# Nanobody mutations at the surface of a gamma carbonic anhydrase family protein

The target was a gamma carbonic anhydrase family protein from Pseudomonadota.

Target sequence: SHHSPYNKAGYPTLIGEGVTVGHGCIIHACSIGDYSLIGMGACILDGARVERHGFVSAGAVVGPGKVVGEGELWVGNPARPARTLSDKEIESLHYSADHYVRLKD

Starting nanobody, numbered sequentially rather than by an antibody scheme: QVQLQESGGGLVQPGGSLRLSCAASGFTLRIYDTRWYRQAPGEEREFVAFIDGDDGATNYADSVKGRFTISRDNGKNTLYLQMNSLKPEDTAVYFCVARRRRRRNSWGQGTQVTVSS

The predicted pose of the binder on its target:
Amino acid sequence: SHHSPYNKAGYPTLIGEGVTVGHGCIIHACSIGDYSLIGMGACILDGARVERHGFVSAGAVVGPGKVVGEGELWVGNPARPARTLSDKEIESLHYSADHYVRLKD
Amino acid sequence: QVQLQESGGGLVQPGGSLRLSCAASGFTLRIYDTRWYRQAPGEEREFVAFIDGDDGATNYADSVKGRFTISRDNGKNTLYLQMNSLKPEDTAVYFCVARRRRRRNSWGQGTQVTVSS
């Protein structure tokens, strides 16, 4: 398997409880808070942080060191906050956690 | 000590304008991603506008796009929100927020904007 540079480059990848990760994501040397959703094909680059209930839309690229704020929806490449999630969307994140996907090394 | 201080809120008629300011002290605002949020009574905080610390790109919530403009003056270390064509639904406490990985997140205390119907 691929060499694990994140342990040797300084930043671990930390994934919180109840996080949903879509297929084809690149998640490297970043932290992802509880009950967040990382859309299909998204990239979360080195040093970035996704706070609790952060929503990174499909295909979005969260640049190095960026912070996806609590309850923010981020879109695009480079990704930017577009809006705050509604209460119903927050509930959906918790519902999706019944089928959560934990990022493995 | 790191502080953000909002000002410029007040009472305004529908269709009117206000300019909010957020003065930063104890740190250089330039390198932070900064945002305006607002919170109406009984509601959760809502994203309003964003300016990227690195490249200055901006983004807006759909509800304010075309009416509000975020900007900053790095020489005065101050973030601004120009609010035009104000509506009663814009009534809220407005907060500025500065964020960067490995730095303290900083919030202002808020400034009240009331749009009288």

All structures and binding effects described here were computed, not measured.

## CDR1 and CDR2 beside the target's Lys66, Arg80 and Pro81

The p.Asn59Asp mutant was predicted to bind far less avidly than the starting design, which served as the first template. The binder's Asn59, in CDR2, had rested against the target's Arg80 and hydrogen-bonded to the backbone of Pro81. Aspartate kept only the packing. Its carboxylate cannot donate a hydrogen bond as an amide can, which probably mattered more than placing a negative charge near arginine.

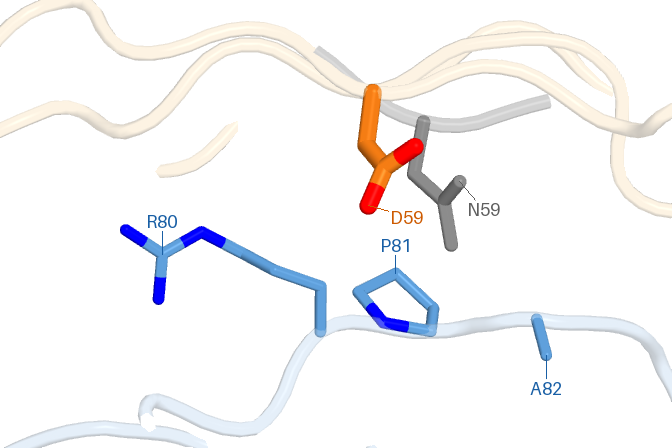
The p.Asn59Asp site near Arg80, Pro81 and Ala82, with the old side chain in gray, the new one in orange and target residues in blue. The close-ups each come from a single predicted structure, whose polar contacts are dashed; some don't hold up in repeat predictions, and the text doesn't count them.

Together, p.Asp33Phe in CDR1 and p.Asp54Tyr in CDR2 sharply reduced predicted binding. Both aspartates had formed salt bridges with the target's Lys66, which neutral rings cannot replace. The mutant could not be placed reliably on the target, so its contacts and the share of each mutation remained unknown.

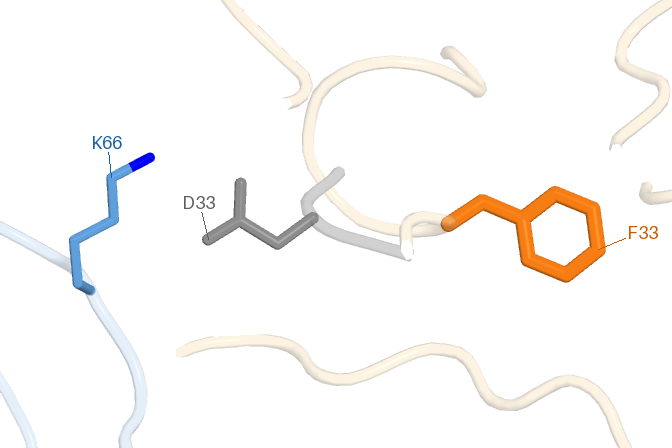
The p.Asp33Phe site and target Lys66, with the mutant laid onto the template's pose.

With p.Phe50Met, modelled binding got much worse. The binder's Phe50, in CDR2, had lain against the target's Arg80 and Pro81, and the mutant had no dependable binding arrangement. Methionine is hydrophobic too, so the loss suggested a need for a flat, rigid ring.

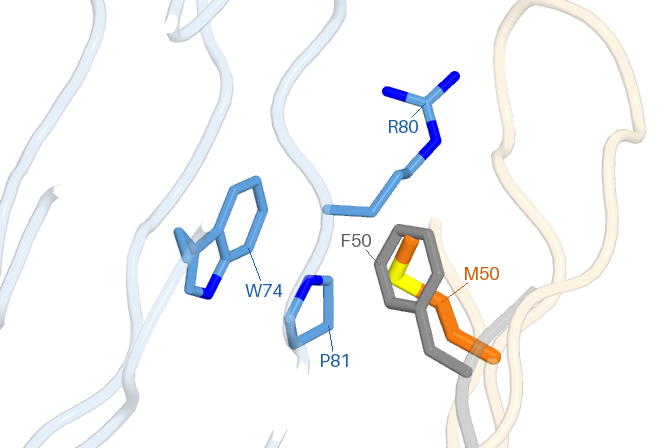
The p.Phe50Met site with target Trp74, Arg80 and Pro81.

The p.Asn59Phe mutant was expected to bind less avidly than the template. Phenylalanine still contacted the target's Arg80 but, like aspartate, lost the hydrogen bond to the Pro81 backbone. Packing apparently could not substitute for that bond.

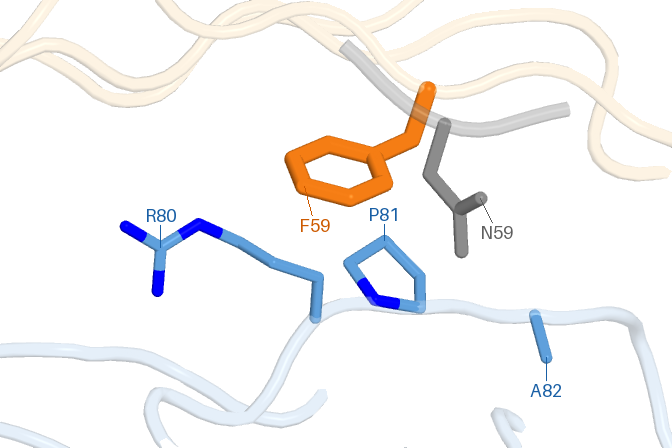
The p.Asn59Phe site with target Arg80, Pro81 and Ala82.

## CDR3 beside the target's Glu51, Gly65 and Val67

The pairing of p.Arg99Gln and p.Arg101Pro boosted predicted binding, and this mutant became the template. Gln99 stayed against the target's Val67 but gave up arginine's salt bridge to Glu51. Pro101 touched the target's Gly65, whereas arginine had also reached Gly47. These contacts did not explain the gain. Proline may have stiffened the loop, or less crowding of positive charge in CDR3 may have helped, but the mutations were not separated.

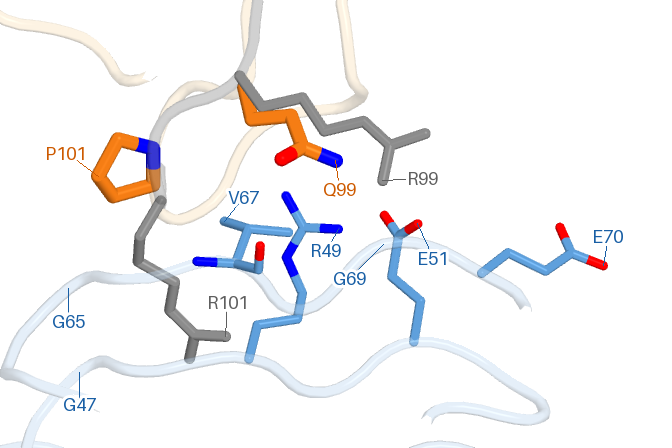
The p.Arg99Gln and p.Arg101Pro sites, with target residues including Gly47, Glu51, Gly65 and Val67.

When p.Thr28Ile in CDR1 was combined with the reversions p.Gln99Arg and p.Pro101Arg, modelled binding got worse. Position 28 had no stable contact before or after. Arg99 now paired with the target's Glu72, while Arg101 contacted Gly47 and Gly65 and hydrogen-bonded to the Gly47 backbone. However, the backbone of the binder's Arg103 lost a hydrogen bond to the target's Arg49. The arginines may have favored a less suitable loop shape, although an effect of Ile28 could not be excluded.

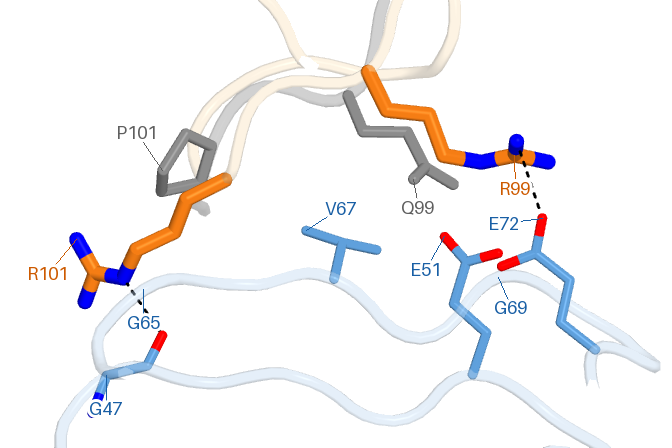
The p.Gln99Arg and p.Pro101Arg sites, with target residues including Gly47, Gly65, Val67 and Glu72.

The mutant carrying p.Asp52Lys, p.Pro101Leu and p.Arg103Lys was predicted to bind far less avidly than the template. The binder's Asp52, in CDR2, had bridged the target's Lys66 and Arg80, while Pro101 touched Gly65 and Arg103 bonded to Arg49. No trustworthy pose emerged for the mutant. Repulsion between Lys52 and its two basic neighbors was a plausible cause, but the CDR3 mutations could have contributed.

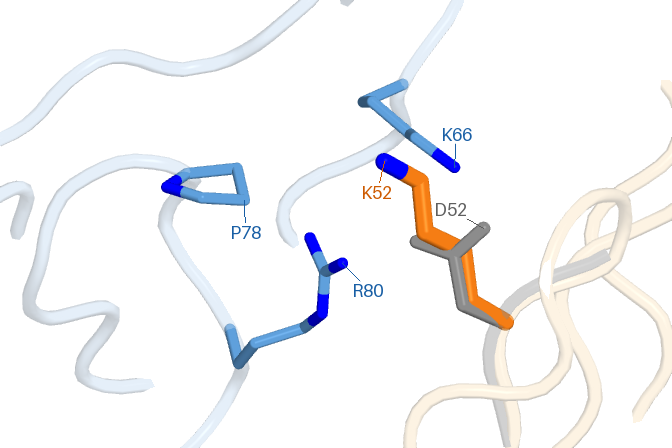
The p.Asp52Lys site with target Lys66, Pro78 and Arg80, the mutant laid onto the template's pose.

On its own, p.Asn105Ser improved predicted binding and was carried into the template. The binder's Asn105 had hydrogen-bonded to the target's Glu51, whereas the shorter serine made no lasting contact. That bond was evidently dispensable, though the contacts offered no reason for the improvement.

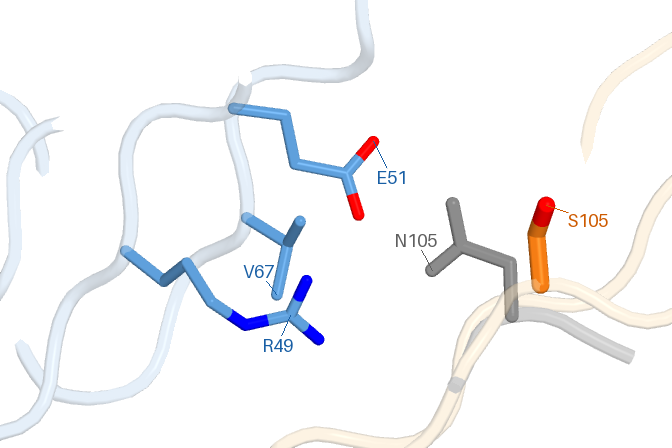
The p.Asn105Ser site with target Arg49, Glu51 and Val67.

## CDR2 and its neighbors along the target's Arg80 strand

With p.Asp33Tyr, p.Phe50Arg and p.Thr58Ile together, modelled binding got much worse. Tyr33 lay against the target's Val67 instead of pairing with Lys66. Arg50 left the target's Arg80, contacting Trp74 and Pro81 and hydrogen-bonding to the Val67 backbone. Ile58 lost threonine's faint contact with Arg80.

The whole binder shifted. Its Asp52 parted from the target's Lys66, and its framework Phe47 from Arg83 and Thr84. New contacts from the binder's Tyr37 and Arg45 in that region apparently did not compensate. Removing an acid and adding a base probably suited this positive surface poorly.

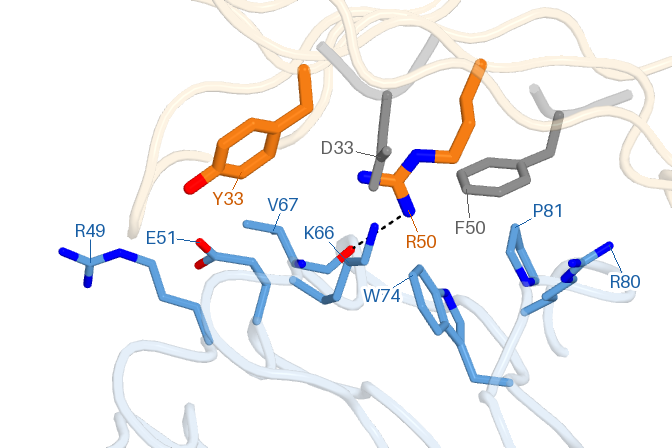
The p.Phe50Arg and p.Asp33Tyr sites, with target residues including Lys66, Val67, Trp74, Arg80 and Pro81.

The p.Asp55Leu mutant was expected to bind far less avidly than the template. The binder's Asp55, in CDR2, had formed a salt bridge with the target's Arg80, and leucine found no consistent partner. Because this mutation came alone, it gave direct support for keeping aspartate here, most likely for its charge.

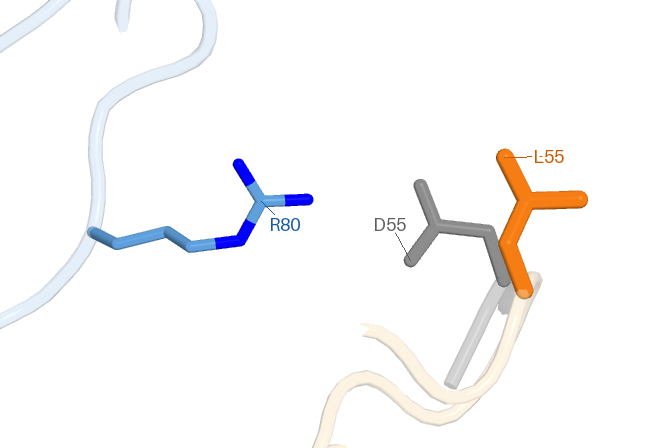
The p.Asp55Leu site and target Arg80.

Combining p.Asp52Asn with p.Asp55Tyr greatly reduced predicted binding. In the template, these aspartates paired with the target's Lys66 and Arg80, respectively. The mutant lacked both charges and had no reliable pose. This fitted a need for acids in CDR2, without revealing whether Asn52 alone would have been tolerated.

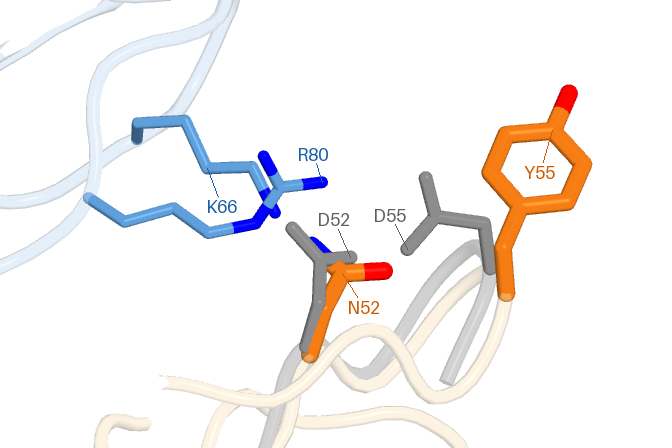
The p.Asp55Tyr and p.Asp52Asn sites with target Lys66 and Arg80, the mutant laid onto the template's pose.

With p.Tyr32Thr, p.Phe50Tyr and p.Ala57Gly, modelled binding got better, and all three entered the template. Position 32, in CDR1, had no persistent contact either way, and Gly57 only grazed the target's Arg80, as alanine had. Tyr50 preserved the aromatic packing on the target's Arg80 and Pro81. With the contacts essentially unchanged, the source of the gain was unclear, and no single mutation could be credited.

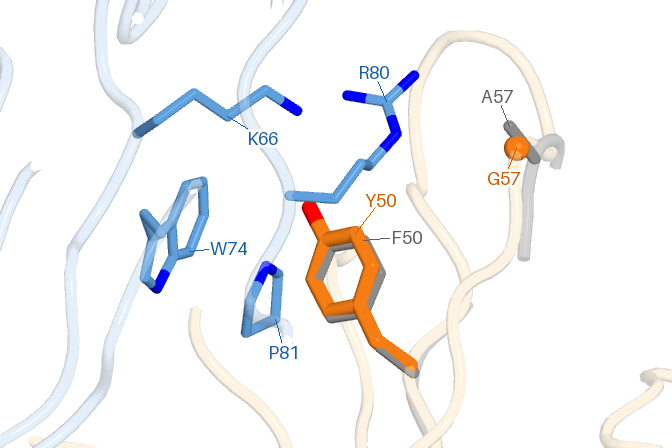
The p.Phe50Tyr and p.Ala57Gly sites with target Lys66, Trp74, Arg80 and Pro81.

The p.Gly57Pro mutant was predicted to bind far less avidly than the template. Proline made fuller contact with the target's Arg80, but the binder's Asp55 lost its salt bridge to that same residue. The rigid ring probably disturbed a loop geometry that both alanine and glycine had allowed.

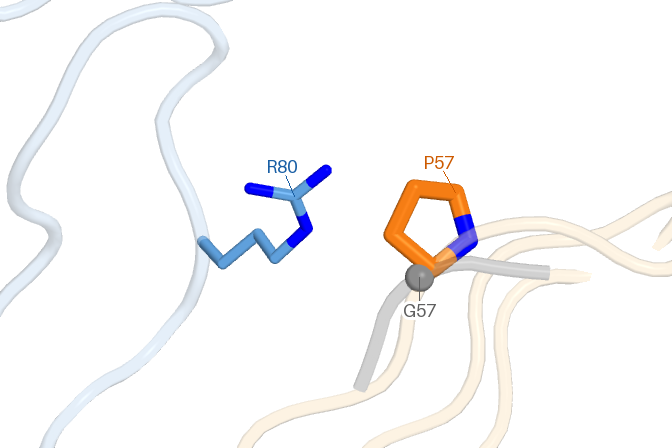
The p.Gly57Pro site and target Arg80.

Introduced into the updated template, p.Asn59Phe strongly reduced predicted binding. The ring now lay on the target's Pro81 and Ala82, losing asparagine's Arg80 contact and its hydrogen bond to Pro81. The backbone of the binder's Phe47 also lost its hydrogen bond to the target's Thr84, which may explain why the penalty was larger than before.

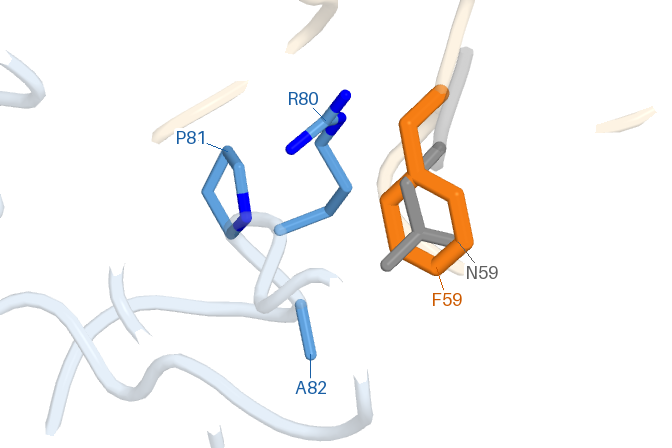
The p.Asn59Phe site in the updated template, with target Arg80, Pro81 and Ala82.

## The CDR loops and the framework contact

With p.Asp33Glu and p.Asp55Asn, modelled binding got worse. Glu33 kept the charge but lay against the target's Val67 instead of pairing with Lys66, and Asn55 lost the salt bridge to Arg80. The pose moved, separating the binder's Asp54 from the target's Lys66 and its Phe47 from Arg83 and Thr84. The binder's Tyr37 took up contact with those last two, and its Glu44 met the target's Ser86. Even conservative mutations thus seemed to disturb the fit, perhaps because both length and charge mattered.

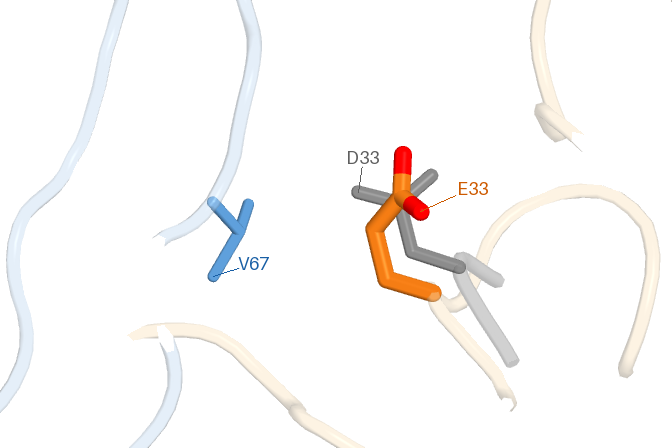
The p.Asp33Glu site and target Val67, with the template laid onto the mutant's pose.

The mutant carrying p.Tyr50Gln, p.Pro101Leu and p.Arg104Tyr was expected to bind far less avidly than the template. Gln50 left the target's Arg80 and only brushed Pro81. Leu101 traded a marginal contact with the target's Gly65 for one with Arg49, and Tyr104 reached Glu51, where arginine had had no regular partner. The binder shifted, again losing the Asp54 salt bridge and the hold of Phe47 on the target's Arg83 and Thr84, while its Arg35, Tyr37 and Glu44 gained contacts. Loss of the ring at position 50 was a likely contributor, though it was not isolated here.

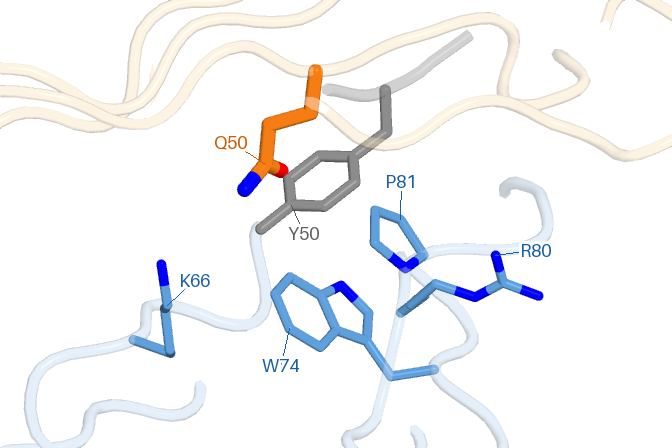
The p.Tyr50Gln site with target Lys66, Trp74, Arg80 and Pro81.

## The interface as a whole

The best design carried p.Tyr32Thr, p.Phe50Tyr, p.Ala57Gly, p.Arg99Gln, p.Arg101Pro and p.Asn105Ser. It was predicted to bind far better than the starting nanobody, with a confidently modelled interface.

Final sequence: QVQLQESGGGLVQPGGSLRLSCAASGFTLRITDTRWYRQAPGEEREFVAYIDGDDGGTNYADSVKGRFTISRDNGKNTLYLQMNSLKPEDTAVYFCVAQRPRRRSSWGQGTQVTVSS

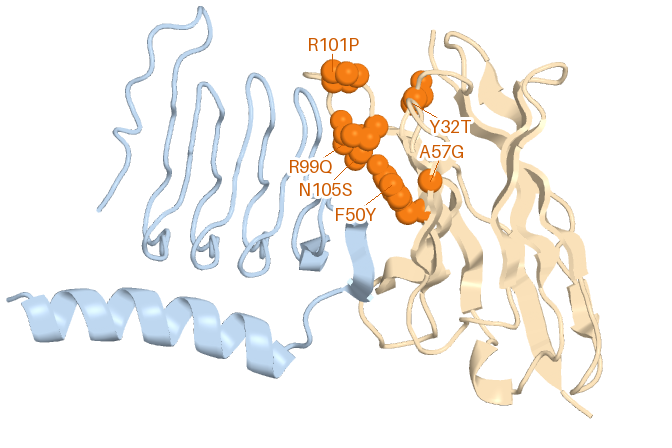
The final complex, with the target in pale blue, the binder in pale orange and side chains that differ from the start as orange spheres.

The predictions favored short acidic side chains at binder positions 33, 52, 54 and 55, facing the target's Lys66 and Arg80, although only Asp55 was tested alone. They also favored an aromatic ring at position 50, against the target's Arg80 and Pro81, and asparagine at 59 to bond to the Pro81 backbone. Position 57 did best small and free of proline's constraint.

The binder's Arg35 and Tyr37 held the target's Glu72, and its Phe47 covered Pro81 through Arg83, although these positions were never varied. In CDR3, the predictions preferred Gln99 with Pro101, along with Ser105, and did not require the original bonds to the target's Glu51. They argued against neutralizing or reversing the acidic cluster, removing the ring at 50, or adding packing at the expense of the polar bonds around the target's Arg80 and Pro81.